Our target was 3-oxoacyl-[acyl-carrier protein] reductase from Amycolatopsis.

Target sequence: MTRVAVIAGANDDVGPAAAVRLARGGFDVALIDTDLTGFEETARQIAQAGRQCVALEADCADSTSFESAVRAAGSELGSPAVLVTGVPLGVPAELSPSLEHHIGTVRRRLRSLFVCCRATTAHMARRKWGRIINVGLATGTGDGEWRDAQTVLSGLIGFTRTLAVELAAFGITANYIAPQACATNPRPRLSPAGDSAEPYSAGVAHVAEFLVDDRARAITGQGTYVAGWSRPPRGLDRQQLQTSNGKWDSHVSH

Starting minibinder: MRRRRFEEEREEIEREYREANKEYRRARKKRGGGNDPDSAELVNILLDLLWLRFEIMVFDFILAFF

The predicted pose of the binder on its target:
């Protein structure tokens, strides 16, 4: 029986890259996101691998919306065996002017992890096989510092580790992937040309392929830090960020 | 004022957590009996409990800034 991978909340480069790699490994793929731009090219590559895919619009932080999308994917492809989530780690400082707005953004980002897991994990438990891969989406770290990347990442790590402990009895592993720039202990720097030449999404896709292998069943609760460049989050363009980028003190709220 | 509002919300969630934890423990104990919830139901109860525990930890992190 063909296994189905749900890829949620990662319709930047990461979701499509993971989708194609998993399809080449024999998965049918459901892409679920609020923005399906670029799906046709991804679907073409998945079809070239001899697999099926669907793209479904849903808000990954809304349980009703996301559960409806998972049911539709189930009708087309089958019940999910793999969940890959994408969670933006940063918020541009100019878009988070108050502590309340900041807290609300962090909570919504972390809520999407719960919603996606809640909609999919029971299916994995029924088959006693599952893979959960929670991906922190890389954001720029230039002069307009991205607020709260470490807070969102810490929550993602903690949630993933708790899932790993609690779901192991059901044959489900849970792991995370994060940008190397977010690591709390410095790592040897890769060649600047190597780092700037390779996208983060390619490394994420390779790690996801490794983690969904049956032989990775003993790997759970772990994190892999991946280097590479990333585009800014959708909904913001570079020009807007430059024109609205204030001084450092614009990060201070009252 | 903002700290007190967060503390009250945290206390409410903690009460919900204690009730959900009791439900999980009862569901887990029934696993060996003839009326066990299936693995899917047990996992759903577990995930609801984990979300509440996670929210408590997020509030504790936030309150450390006050």
């Amino acid at each position: 029986m063909t296994r189905v991978a749900v890829i949620a909340g990662a319709n930047d480069d990461v979701g499509p890259a993971a989708a194609v790699r998993l399809a080449r490994g024999g998965f049918d793929v459901a892409l679920i996101d609020t923005d399906l731009t670029g799906f046709e090219e991804t679907a073409r590559q998945i079809a070239q691998a001899g697999r099926q895919c669907v793209a479904l619009e849903a808000d990954c932080a809304d349980s009703t919306s996301f559960e409806s999308a998972v049911r539709a994917a189930g009708s087309e492809l089958g019940s999910p065996a793999v969940l890959v989530t994408g969670v933006p780690l940063g918020v541009p400082a100019e878009l988070s002017p108050s502590l309340e707005h900041h807290i609300g953004t962090v909570r919504r980002r972390l809520r999407s992890l719960f919603v996606c897991c809640r909609a999919t994990t029971a299916h994995m438990a029924r088959r006693k096989w599952g893979r959960i891969i929670n991906v922190g989406l890389a954001t720029g770290t230039g002069d307009g510092e991205w607020r709260d990347a470490q807070t969102v990442l810490s929550g993602l790590i903690g949630f993933t580790r708790t899932l790993a402990v609690e779901l192991a009895a059901f044959g489900i592993t849970a792991n995370y992937i994060a940008p190397q720039a977010c690591a709390t202990n410095p790592r040897p720097r890769l060649s600047p040309a190597g780092d700037s030449a390779e996208p983060y999404s390619a490394g994420v896709a390779h790690v996801a392929e490794f983690l969904v292998d049956d032989r990775a069943r003993a790997i759970t609760g772990q994190g892999t830090y991946v280097a590479g460049w990333s585009r800014p989050p959708r909904g913001l363009d570079r020009q807007q960020l430059q024109t609205s980028n204030g001084k450092w003190d614009s990060h201070v709220s009252h | 004022m903002r700290r007190r509002r967060f503390e009250e919300e945290r206390e409410e969630i903690e009460r919900e957590y204690r009730e959900a934890n009791k439900e999980y423990r009862r569901a887990r104990k029934k696993r060996g009996g003839g009326n066990d919830p299936d693995s899917a139901e047990l996992v759903n109860i577990l995930l609801d409990l984990l979300w509440l525990r996670f929210e408590i930890m997020v509030f504790d992190f936030i309150l450390a800034f006050f």

All structures and binding effects here were computed, and none was tested at the bench.

The first mutant was S39A, in the binder's second helix, where the serine lay against the target's F170. In our computational screen, it was predicted to leave binding about unchanged. Alanine kept that contact, suggesting that the hydroxyl mattered little. The starting design remained the baseline.

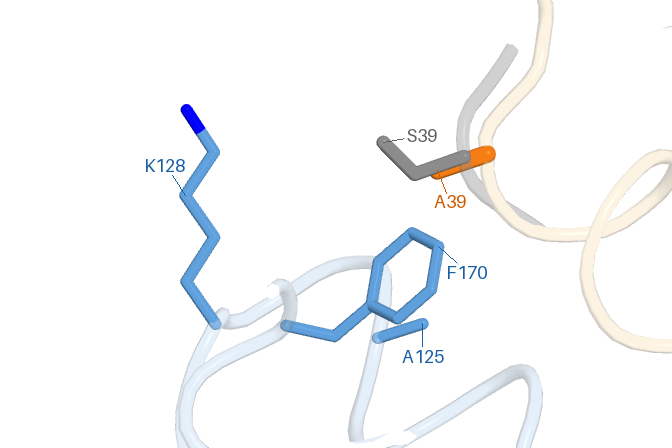
S39A near target A125, K128 and F170, with the old side chain gray, the new one orange and target residues blue. Dashes in these pictures mark polar contacts in a single prediction; the discussion ignores those that don't recur across predictions.

Next came L50I, at a leucine that touched target T162 and E166. Judged against the baseline, this mutant's predicted hold was firmer. Isoleucine kept both neighbors and also reached F159, although some contacts elsewhere slipped. Branching closer to the backbone may have fitted this largely nonpolar patch better. L50I entered the baseline.

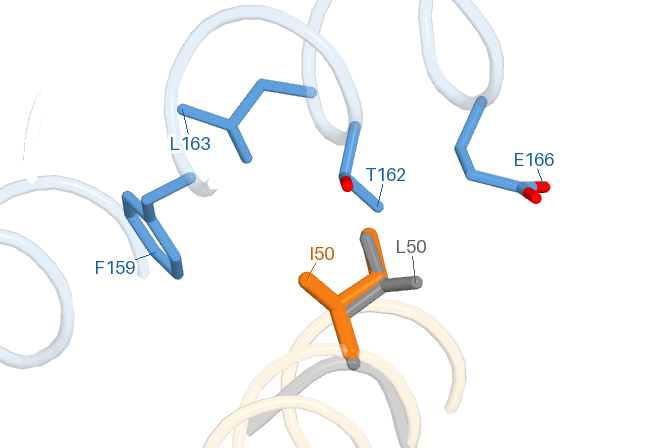
L50I with target F159, T162, L163 and E166.

One helical turn away, L47M replaced a leucine resting on target C117 and R118. Here the computed verdict was neutral. The flexible methionine also reached F114, T121, L163 and L167, but touching more residues brought no clear gain, and leucine stayed.

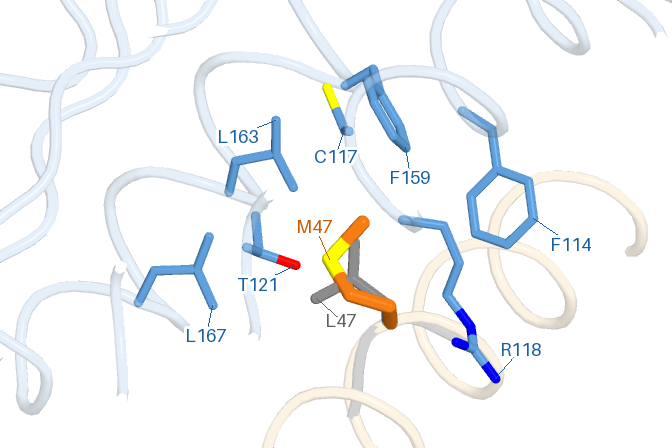
L47M among target F114, C117, R118, T121, L163 and L167.

D48A removed an aspartate that formed a salt bridge with target R118. This replacement was predicted to weaken binding greatly. Alanine only grazed F114, and the binder's N44 lost its hydrogen bond to R118 as well. Aspartate and asparagine probably held that arginine together, so removing one disturbed both. D48 was retained.

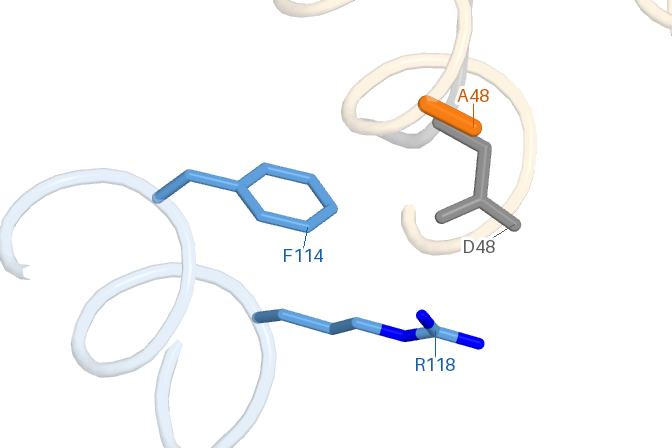
D48A beside target F114 and R118.

We then had L46R, F54Y and I62E together. On the target, the leucine had touched E166, the phenylalanine L110 and G155, and the isoleucine I103. Against the baseline, the modeled grip was much looser. R46 made a salt bridge with E166, Y54 hydrogen-bonded to T162 and the backbone of G158 and F159, and E62 sat against I103, while the binder's E55 lost its bridge to R107. Burying polar groups may have cost more than the new bonds repaid, but no single replacement could be blamed. None was kept.

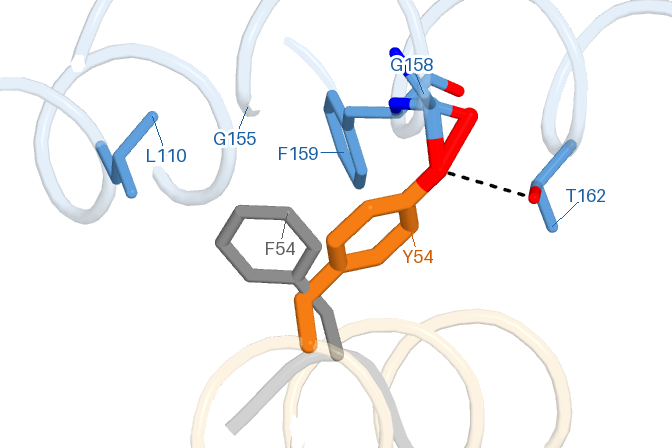
F54Y with target L110, G155, G158, F159 and T162.

Another mutant combined E9D, L47E and F54Y. In the baseline, E9 on the first helix had no stable partner, L47 lay on target C117 and R118, and F54 on L110 and G155. The predicted verdict was strongly unfavorable, and the binder could not be placed reliably enough to read its contacts. A charge in the greasy site around position 47 was one suspect and the recurring tyrosine another, though neither was tried alone. The baseline stood.

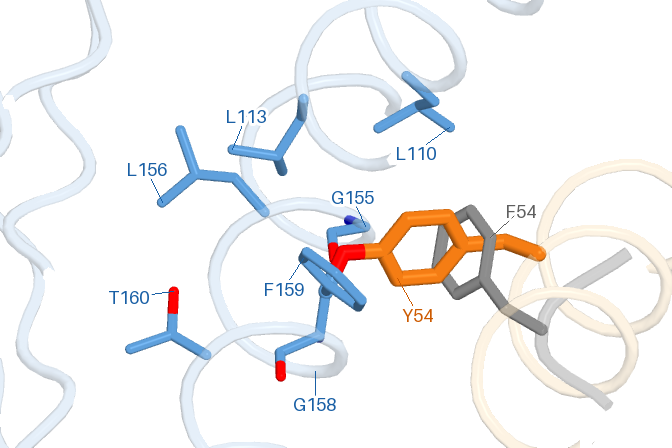
F54Y near target L110, G155, G158 and F159.

Toward the end of the second helix, F61W replaced a phenylalanine that had no consistent target contact in the baseline. Our screen predicted stronger binding. Tryptophan settled against target H102, I103, V106 and T151, so its larger ring seemed to span a gap that phenylalanine could not. It joined I50 in the baseline.

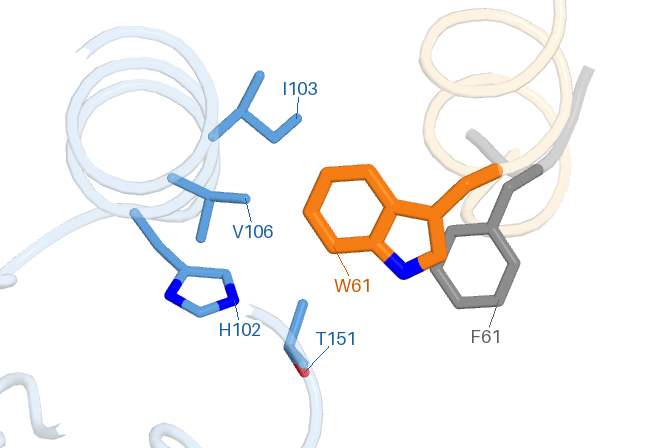
F61W with target H102, I103, V106 and T151.

L46K put a lysine where leucine had leaned on target E166. Compared with the baseline, the computed hold was far looser. Lysine did form a salt bridge with E166, but binder V43 lost A125, N44 lost its hydrogen bond to R118, and W61 lost I103. In this sequence, the new pairing may have come at the expense of the helix's overall seating. We kept leucine.

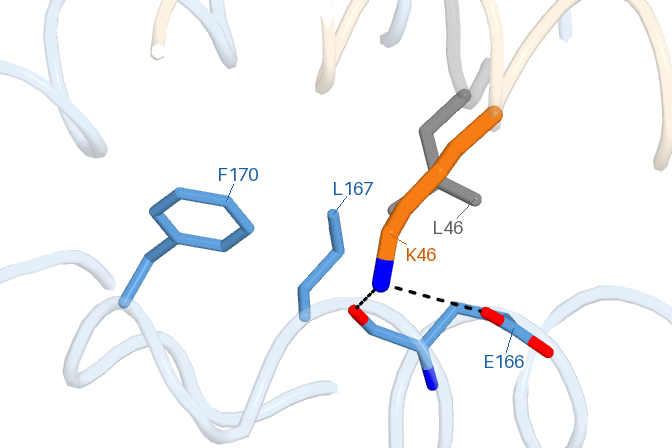
L46K beside target E166, L167 and F170.

In the first helix, R2L removed an arginine that paired with target E100. The modeled verdict on binding was neutral. Leucine still touched E100, and binder F6 regained contact with I103. The salt bridge was apparently dispensable, or the added packing made up for it. The baseline did not change.

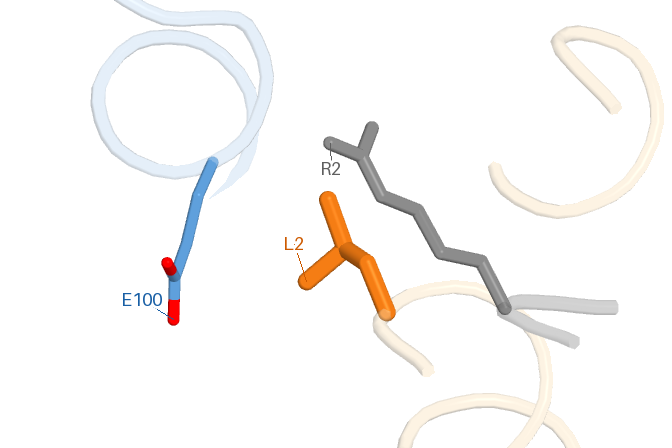
R2L next to target E100.

A40L enlarged an alanine that sat against target A122 and R126. It was predicted to weaken binding. Leucine added A125, but the binder's D48 no longer packed against R118. The extra bulk probably nudged the helix away from a close fit, and alanine stayed.

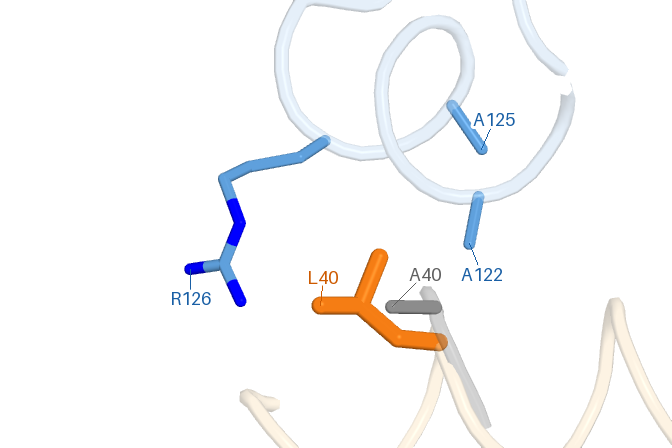
A40L with target A122, A125 and R126.

Then came A40R, V43I and F66V. The alanine had faced target A122 and R126, the valine T121, A125 and F170, and the terminal phenylalanine L99. Relative to the baseline, the predicted grip was much weaker. R40 came close to the like-charged R126, I43 kept the valine's neighbors, and V66 made no lasting contact. The N44 hydrogen bond to R118 also vanished. Repulsion, crowding and lost packing could each have contributed, and all three replacements were dropped.

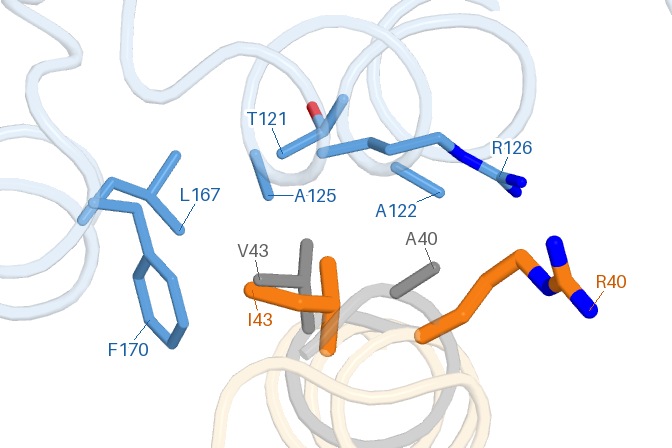
V43I and A40R near target T121, A122, A125, R126 and F170.

The next mutant carried P37E, S39A and V58Q. The proline had no regular target partner, the serine touched F170, and the valine only brushed R107 and L110. For this combination, the computed verdict was favorable. E37 formed a salt bridge with R126, and the binder's neighboring D36 now touched R126 and paired with K128. A39 stayed on F170, while Q58 remained marginal. Matching acids to this basic patch was a plausible explanation, especially as S39A had been neutral earlier, but P37E was never isolated. All three entered the baseline.

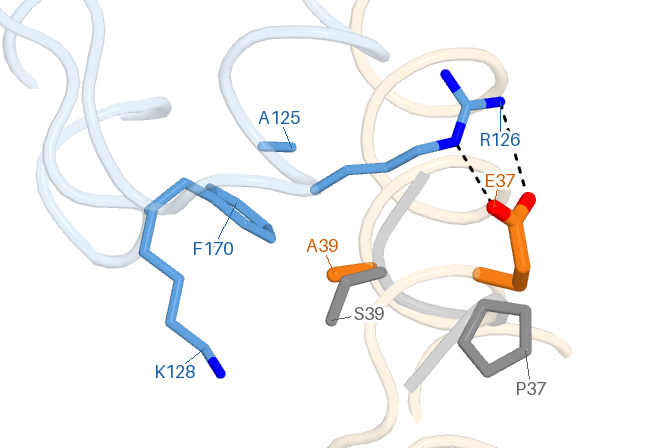
S39A and P37E near target R126, K128 and F170.

D36A, L46K and L47V followed as a set. The aspartate had engaged target R126 and K128, L46 had touched E166, and L47 now rested on F114, R118 and L167. The screen predicted essentially unchanged binding. A36 gave up the K128 bridge, and V47 kept the leucine's neighbors. K46 paired with E166, hydrogen-bonded to its backbone and packed against F170. Lysine's earlier penalty thus seemed to depend on the surrounding sequence, although the contacts did not establish why. The set was not adopted.

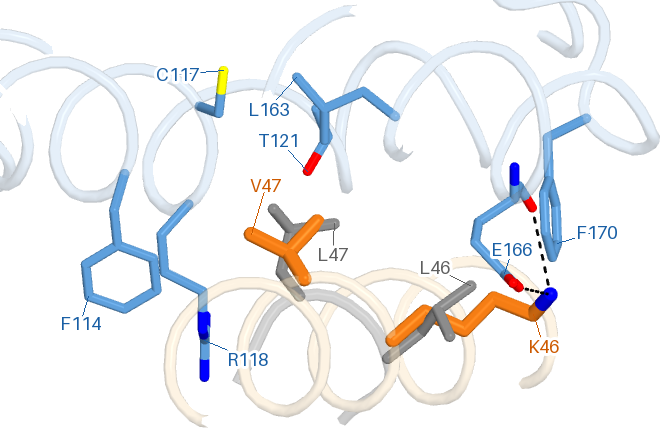
L47V and L46K near target F114, R118, E166 and F170.

L47V was also tried alone, shortening the leucine that touched target F114, R118 and L167. Judged against the baseline, its modeled hold was neither firmer nor looser. Valine lost L167, while binder I50 picked up L163 and L46 moved from E166 to F170. As with methionine, the site appeared to accommodate a different nonpolar shape. Leucine remained.

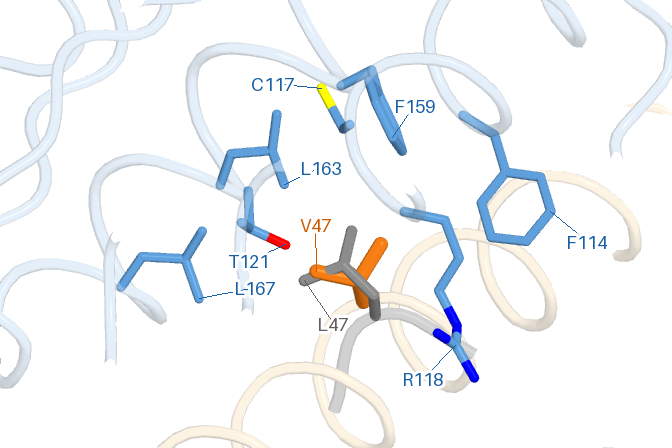
L47V among target F114, R118, L163 and L167.

M1G changed the binder's first residue, which had no persistent contact with the target. The predicted verdict was neutral. Glycine found no partner either, as might be expected of a free chain end, and methionine stayed.

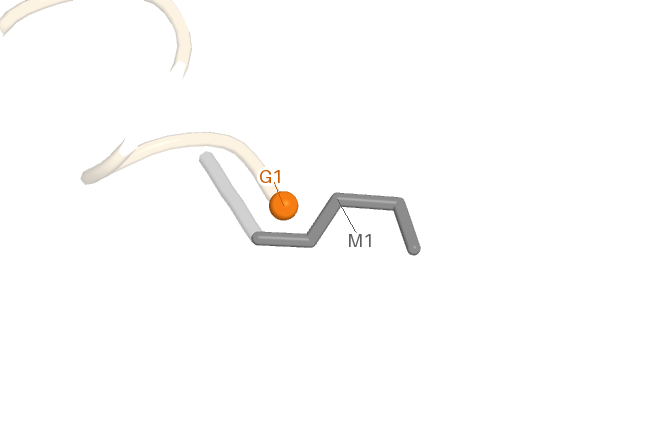
M1G, with no target residue near enough to be drawn.

The best design therefore carried P37E, S39A, L50I, V58Q and F61W. It had a confidently modeled interface and was predicted to bind far better than the starting design.

Final sequence: MRRRRFEEEREEIEREYREANKEYRRARKKRGGGNDEDAAELVNILLDLIWLRFEIMQFDWILAFF

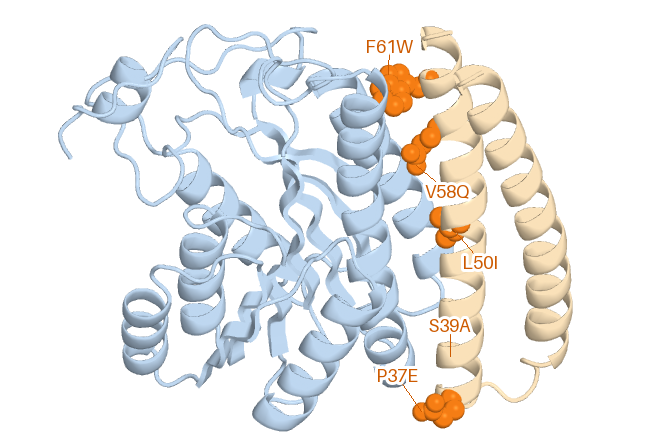
The final complex, with the target pale blue, the binder pale orange and side chains that differ from the start as orange spheres.

So what did this target want? The predictions favored a long helix with a nonpolar face: V43 against target T121, A125, L167 and F170, isoleucine at 50 against F159 and T162, and W51 and F54 around L110. Position 47 accepted leucine, methionine or valine. Farther along, tryptophan at 61 was preferred against H102, I103, V106 and T151, with binder I62, F65 and F66 covering the surface around target L99 and I103.

Beside that face, the models favored acids opposite the target's basic residues. The clearest case was D48, supported by N44, at R118. The final design also paired E37 with R126, D36 with K128, and E9 and E55 with R107, though their separate contributions were unresolved.

The predictions argued against removing D48 or enlarging A40. More tentatively, they discouraged polar replacements at 47, 54 and 62, which were seen only in combinations. A positive charge at 46 was risky and never produced a predicted gain, even when it formed a salt bridge with the target's E166.